# Designing a minibinder against a Burkholderiaceae maturase-domain protein

The target is a group II intron maturase-specific domain-containing protein from Burkholderiaceae.

Target sequence, possibly a single domain: MRIASESLQRLTARVKTLLRQGRGRSMAHTIDTLNPVLRGWANYFRFTQGKRALEELDGWLRRRLRCLLWRQAKHRQGRTTMLRRQGLPGGRAWRSAHNGQGPWWNAGARHMVDAFPKRYFDRQGLVSLLDNPAAPPAFLMNRRMRNRTYGCVGGLRG

Starting binder: MRPPFDDAFFRMLRRLAALFRRNGNYERRFRRIRRRLSPAEAAFFRAFLDLQVDADEEDRRDRRR

Predicted complex (target, then binder):
């Protein structure tokens, strides 16, 4: 009971520490730093949490990473450019970058979700707590097997 | 008698996270809701709310930058 809460608190504290330490780094480097922590946690949590809980945590992780992207763009002009590069129309990009809200608010807002959707992070190799399942339902949970189909571990060749 | 971690649970979680942003005092509200949650749900609910509170405080600090 408290073990699950303590584990969640450890994960989120560890993620926040790694993101603080990586503020000058590329998103790819940041994801490489996070992934070992996420893989260890996914192995622990798949037997203790339901699918929706893992979905919420994955969403939190992506929002934290969008928060980092927002901060790295530094100011309104850089944020407008970032959003335009990610495909937002120029007027929408400008209005979104000038809304006066903070990095966490913007990281959850539609303009940032549209600019940096789940597939953006998937292409960079971010480990998903939800999508790293020996078991979509807990009853199939004896696995790492799907992780090592070829060349060692399907996530683990890691 | 509802299944744990159902859609009602997650609607309640999001709704109360929004209220706590405005109110700031979630301890009493959490205790009231906790009686309706399984132990696993209560632990997740509390930890997730704490994440939201911490993130909102970070935003307040970061607006100055």
């Amino acid at each position: 009971m408290r073990i699950a809460s303590e584990s969640l608190q450890r994960l989120t504290a560890r993620v926040k520490t790694l993101l603080r330490q990586g503020r000058g780094r590329s998103m790819a480097h940041t994801i490489d730093t996070l992934n070992p922590v996420l893989r260890g946690w996914a192995n622990y949590f798949r037997f203790t949490q339901g699918k929706r809980a893992l979905e919420e945590l994955d969403g939190w992780l992506r929002r934290r990473l969008r928060c980092l992207l927002w901060r790295q763009a530094k100011h309104r002009q850089g944020r407008t450019t970032m959003l335009r590069r990610q495909g937002l129309p120029g007027g929408r990009a400008w209005r979104s970058a000038h809304n006066g809200q903070g990095p966490w608010w913007n990281a959850g807002a539609r303009h940032m979700v549209d600019a940096f959707p789940k597939r953006y992070f998937d292409r960079q190799g971010l480990v998903s707590l939800l999508d790293n399942p020996a078991a979509p339902p807990a009853f199939l949970m004896n696995r790492r097997m799907r992780n090592r189909t070829y060349g060692c571990v399907g996530g683990l060749r890691g | 008698m509802r299944p744990p971690f159902d859609d009602a649970f997650f609607r309640m979680l999001r709704r109360l996270a929004a209220l706590f942003r405005r109110n700031g005092n979630y301890e009493r509200r959490f205790r009231r809701i906790r009686r309706r949650l399984s132990p696993a749900e209560a632990a997740f609910f509390r930890a997730f709310l704490d994440l939201q509170v911490d993130a909102d405080e970070e935003d307040r600090r970061d607006r100055r930058r």

All structures and binding effects described here are computed predictions, not measurements.

## 1. F10L and D59Y

Are F10L and D59Y expected to strengthen, weaken or preserve binding?

Weaken it, by this estimate. The binder loses an aromatic ring in helix 1 and trades an acid for a tyrosine in helix 3. Neither the starting design nor the mutant docks reliably, so contacts cannot explain the decline. The starting design stays.

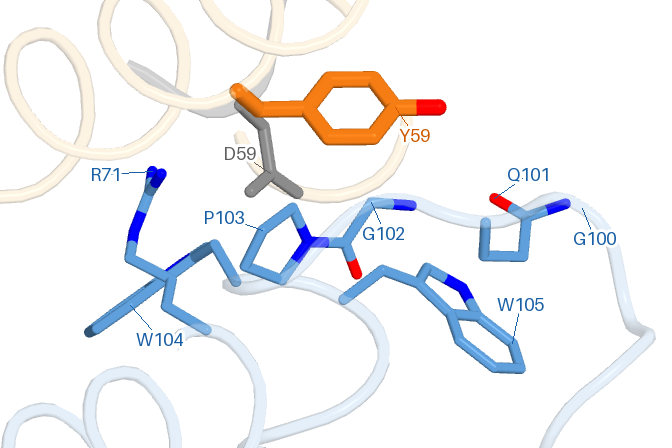
D59Y, with the old side chain in gray, the new one in orange and target residues, including Arg71, Pro103 and Trp104, in blue. In every panel, a dashed line is a polar contact in that particular model; the discussion ignores those that don't recur across predictions.

## 2. D50E

What does D50E do to predicted affinity?

Nothing discernible. The mutation lengthens an acidic side chain in binder helix 3, and the binder's position on the target remains uncertain. It is not kept.

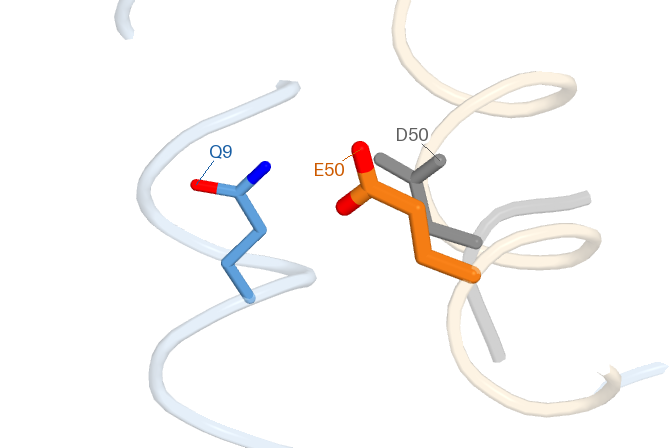
D50E beside target Gln9.

## 3. F44G and A47F

Is the mutant with F44G and A47F predicted to bind more tightly than the starting design?

Yes, far more tightly, and it now docks in a well-defined way. In binder helix 3, the new Phe47 rests against target Leu8, Gln9, Thr12 and Leu57, while Gly44 makes no lasting contact. The ring plausibly covers a partly hydrophobic patch that alanine is too small to fill, though removing Phe44 may also help. This becomes the best design so far.

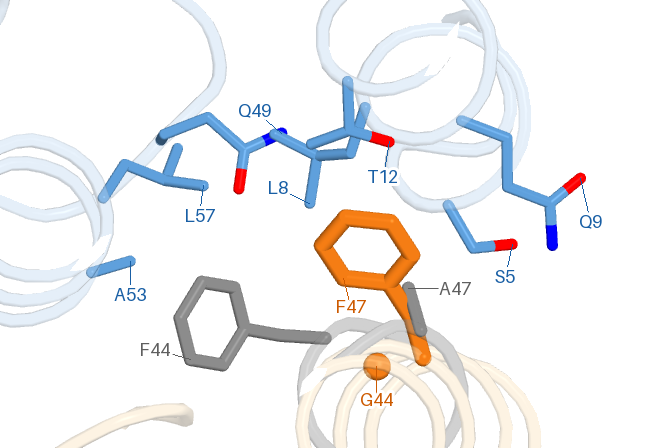
A47F and F44G with target residues including Leu8, Gln9, Thr12 and Leu57.

## 4. L51F and D59R

Would L51F and D59R strengthen, weaken or preserve binding?

Weaken it greatly, by this estimate, and the defined pose is lost. Both sit in binder helix 3. Leu51 had lain against target Thr12 and Trp60. Binder Asp59 had nestled against target Gly102, Pro103 and Trp104, hydrogen bonding to the backbone of Trp104 and Trp105.

Aspartate suits the exposed backbone NH groups at the start of a helix, whereas arginine's side chain cannot accept their hydrogen bonds. Phenylalanine may also fit poorly in leucine's place. Neither mutation is kept.

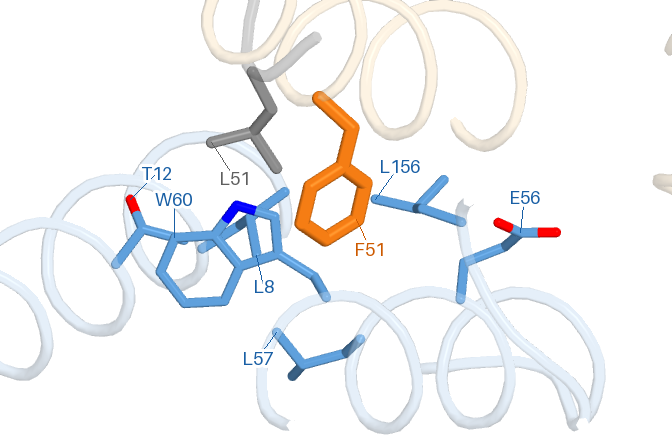
L51F among target residues including Thr12, Leu57 and Trp60.

## 5. A43R and D62E

How do A43R and D62E affect affinity?

Predicted affinity increases. In binder helix 3, Glu62 keeps the salt bridge that aspartate made with target Arg71 and also reaches target Pro103, probably thanks to its extra length. Binder Arg43 only brushes target Arg2 and Ser5, where alanine brushed Ser5. The contributions cannot be separated, and both mutations are carried forward.

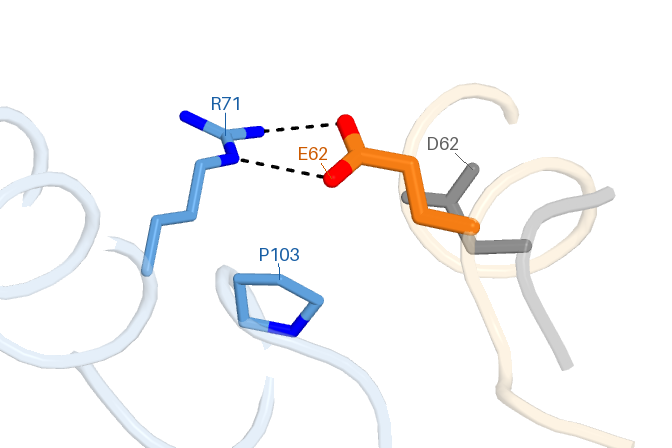
D62E with target Arg71 and Pro103.

## 6. L51I and E62L

Does the mutant with L51I and E62L bind more tightly than the best design so far?

No; predicted binding is far weaker, with no dependable pose. Leucine at binder position 62 cannot form the salt bridge to target Arg71. Isoleucine branches closer to the backbone than leucine and may fit less well against target Thr12 and Trp60. Either could be responsible, and both are dropped.

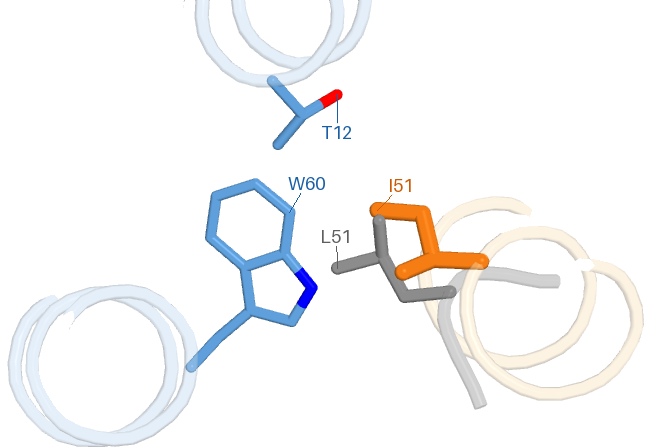
L51I, laid onto the earlier design's pose, beside target Thr12 and Trp60.

## 7. D56I

Is D56I likely to strengthen, weaken or preserve binding?

Strengthen it, by this estimate. The contacts do not show why, since both residues at this position in binder helix 3 merely graze target Trp104. Isoleucine may support the helix better than aspartate, or ease repulsion within a very acidic stretch of the binder. D56I joins the best design so far.

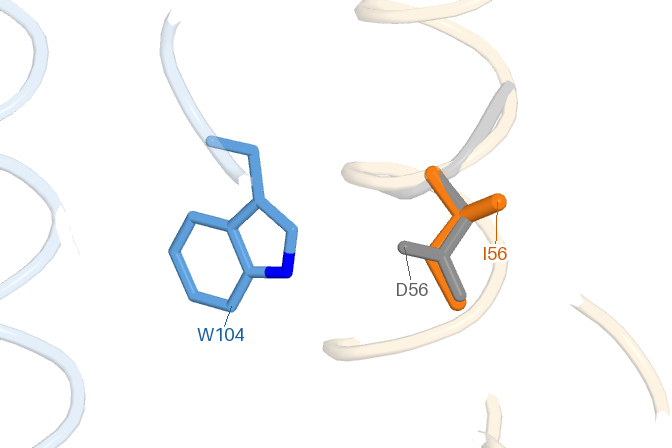
D56I beside target Trp104.

## 8. R28P and A55G

What effect do R28P and A55G have on predicted affinity?

No discernible one. Position 28, in binder helix 2, has no stable target contact either way. In helix 3, Ala55 had pressed against target Trp104, while glycine only skims it and Arg64. Binder Asp59 loses contact with target Pro103, but binder Arg14 and Asp54 gain salt bridges to target Glu56 and Arg64, respectively, which may compensate. Neither mutation is kept.

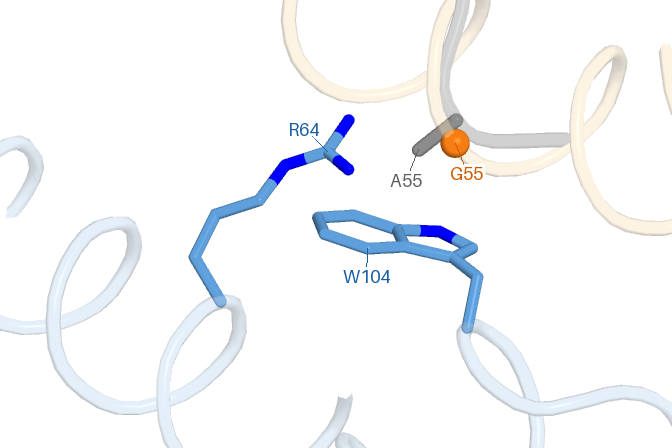
A55G with target Arg64 and Trp104.

## 9. Q52Y and A55G

With Q52Y and A55G, does the binder hold the target more tightly than the best design so far?

No, predicted binding is essentially unchanged. In binder helix 3, Gln52 hardly reached target Arg63 and Trp104, whereas tyrosine lies against Trp104 and hydrogen bonds to target Glu56. Binder Gly55 again gives up alanine's packing. The new contacts bring no net benefit, and the pair is set aside.

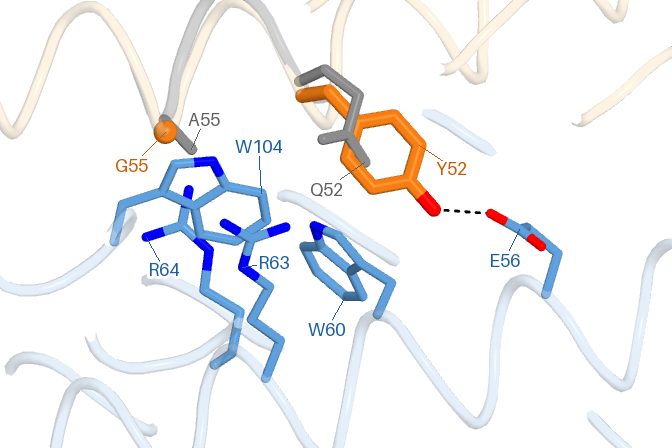
Q52Y and A55G with target Glu56, Trp60, Arg63, Arg64 and Trp104.

## 10. M12Y and Q52Y

Would M12Y and Q52Y strengthen, weaken or preserve binding?

Weaken it, by this estimate. Binder Tyr52 again meets target Glu56 and Trp104, and binder Arg14 gains a salt bridge to Glu56, so the contacts leave the loss unexplained. Position 12, in binder helix 1, has no lasting target contact before or after. A tyrosine there might disturb the binder's own fold, though it is not tested alone. Both mutations are dropped.

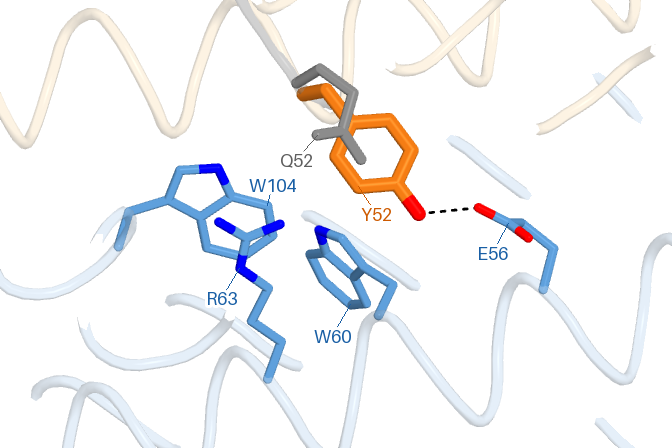
Q52Y with target Glu56, Trp60, Arg63 and Trp104.

## 11. G44L and Q52Y

How does predicted affinity respond to G44L and Q52Y?

It stays about the same, although the binder shifts. Binder Gly44 only grazed target Ile3, while leucine settles against target Phe45 and Gln49. Binder Tyr52 hydrogen bonds to target Glu56 and leans on Trp60 and Trp104. Among other changes, binder Phe47 trades target Gln9 for Phe45, and binder Leu51 loses target Thr12. The interface seems rearranged rather than improved, and neither mutation is kept.

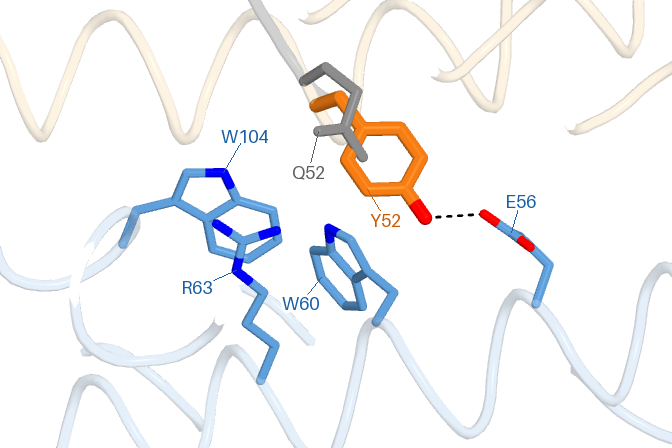
Q52Y near target Glu56, Trp60, Arg63 and Trp104.

## 12. L51A and E58G

Do L51A and E58G give tighter binding than the best design so far?

No; predicted binding is much weaker, and the binder can no longer be placed reliably. Alanine is probably too short to replace binder Leu51 against target Thr12 and Trp60. Glycine removes the salt bridges from binder Glu58 to target Arg64 and Arg71, and may loosen helix 3. Both mutations are discarded.

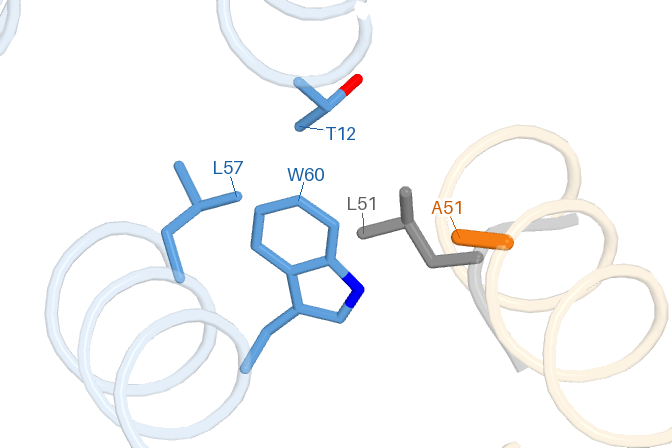
L51A, laid onto the earlier design's pose, with target Thr12, Leu57 and Trp60.

## 13. F5A and D6F

Are F5A and D6F likely to strengthen, weaken or preserve binding?

Weaken it, by this estimate. In the binder's N-terminal loop, Ala5 loses the packing that phenylalanine had with target Ile3. Binder Phe6 lies against target Met1 and Arg52, where aspartate only brushed Arg52, but binder Asp7 loses its salt bridge to that arginine. The new ring apparently does not repay these losses, and the pair is not kept.

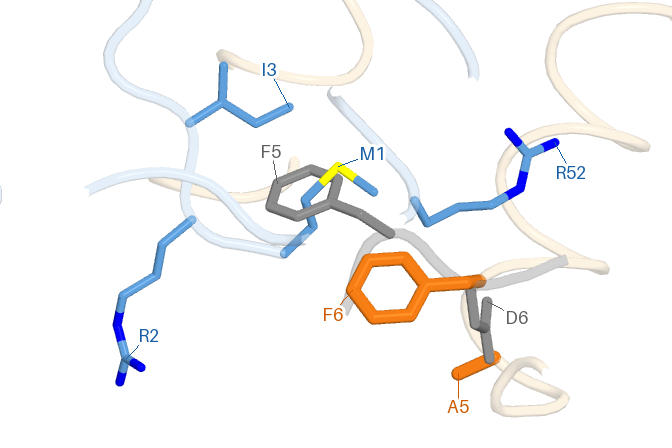
D6F and F5A with target Met1, Arg2, Ile3 and Arg52.

## 14. P4V

What does P4V do to affinity?

No clear change is predicted. Proline in the binder's loop had no stable target contact, and valine only just reaches target Met1. The salt bridge from binder Arg14 to target Glu56 reappears without evident benefit. Pro4 stays.

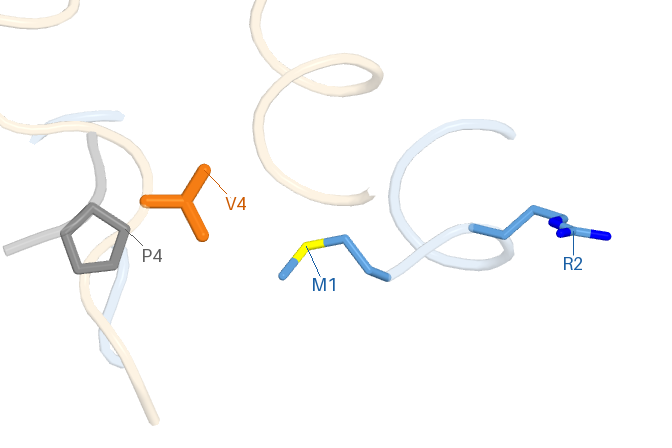
P4V beside target Met1 and Arg2.

## 15. A55Y and D59W

Does the mutant with A55Y and D59W bind more tightly than the best design so far?

No; modelled binding is far weaker. Binder Tyr55 keeps alanine's contact with target Trp104, adds a backbone hydrogen bond to it, and reaches target Trp60 and Arg63. However, binder Trp59 rests only on target Trp105, without aspartate's hydrogen bonds.

The pose moves: binder Phe47 leaves target Gln9 and Thr12 for Gln49 and Ala53, and binder Asp7 loses its salt bridge to target Arg52. The added bulk may push the helix out of place. Neither mutation is kept.

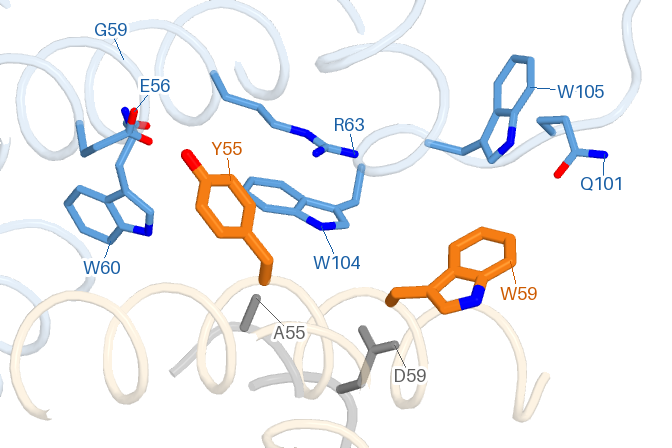
D59W and A55Y, with the old binder laid onto the new pose, near target Trp60, Arg63, Trp104 and Trp105.

## 16. F5M and R43Y

Would F5M and R43Y strengthen, weaken or preserve binding?

Preserve it, by this estimate. In the binder's loop, Met5 gives up packing against target Ile3 for faint contacts with Gln49, Arg52 and Ala53. Binder Tyr43 lies against target Ser5 and hydrogen bonds to it, where arginine grazed target Met1. Loss and gain may cancel, and the pair is set aside.

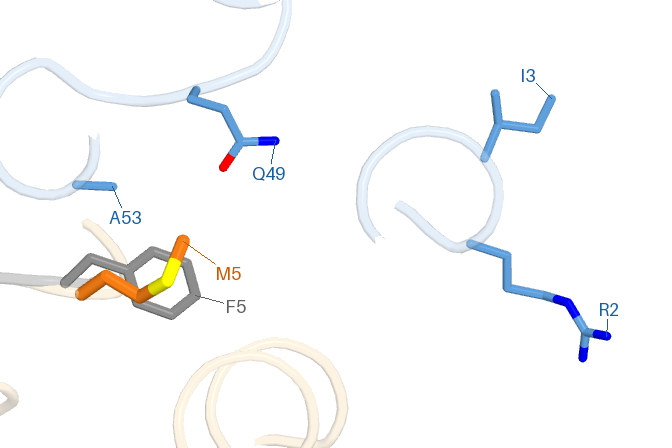
F5M with target Arg2, Ile3, Gln49 and Ala53.

## 17. P4W and A55M

How do P4W and A55M affect affinity?

Predicted affinity falls sharply, despite added contacts. Binder Trp4 meets target Arg2 and Ile3, which proline did not, and binder Met55 extends beyond target Trp104 to Trp60 and Arg64. Binder Asp54 gains a salt bridge to target Arg64, while binder Asp59 loses target Pro103. Crowding at position 55 would fit the tyrosine result and the tolerance of glycine, but P4W could also be responsible. Both are dropped.

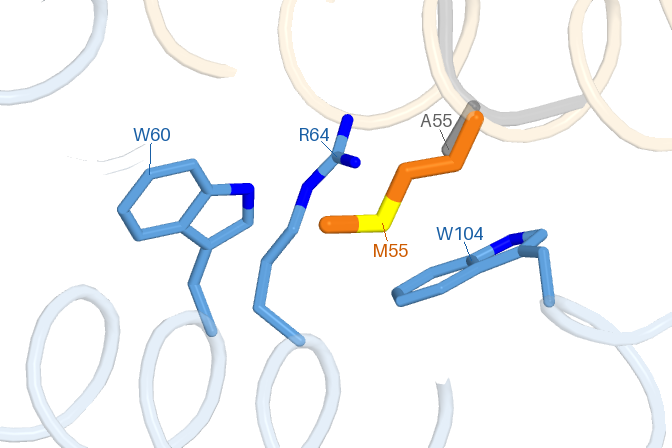
A55M with target Trp60, Arg64 and Trp104.

## What does this target want from a binder?

The best design overall is mutant 7, which carries A43R, F44G, A47F, D56I and D62E. It has a confidently modelled interface and is predicted to bind far better than the start.

Final binder: MRPPFDDAFFRMLRRLAALFRRNGNYERRFRRIRRRLSPAEARGFRFFLDLQVDAIEEDRRERRR

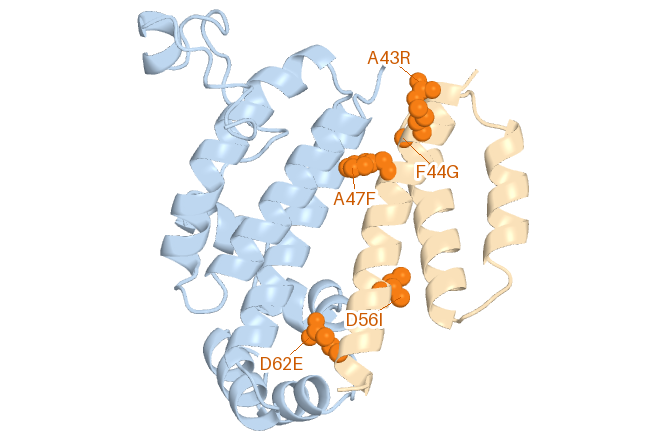
The final complex, with the target in pale blue, the binder in pale orange and side chains that differ from the start as orange spheres.

The predictions favor a binder whose helix 3 presents a hydrophobic stretch followed by an acidic one. Aromatic Phe47 covers target Leu8, Gln9, Thr12 and Leu57. Binder Phe48 meets target Ala53, Glu56 and Leu57, and binder Leu51 meets target Thr12 and Trp60. A small residue at binder position 55 suits target Trp104.

Among the binder's acids, Asp54 pairs with target Lys16, Glu58 with target Arg64 and Arg71, and Glu62 with target Arg71, while Asp59 hydrogen bonds to the target backbone at Trp104 and Trp105. At the peripheral binder position 56, isoleucine is favored over aspartate. Near the binder's N-terminus, Phe5 rests on target Ile3, Asp7 pairs with target Arg52, and Phe10 covers target Arg52, Ala53 and Glu56.

The predictions argue against bulk at binder position 55, replacing Leu51, removing the acids at 58, 59 or 62, and moving the loop's aromatic ring from 5 to 6. Each of these warnings rests on paired mutations, so individual effects remain uncertain. Extra contacts alone do not ensure better predicted binding, especially when they displace existing ones.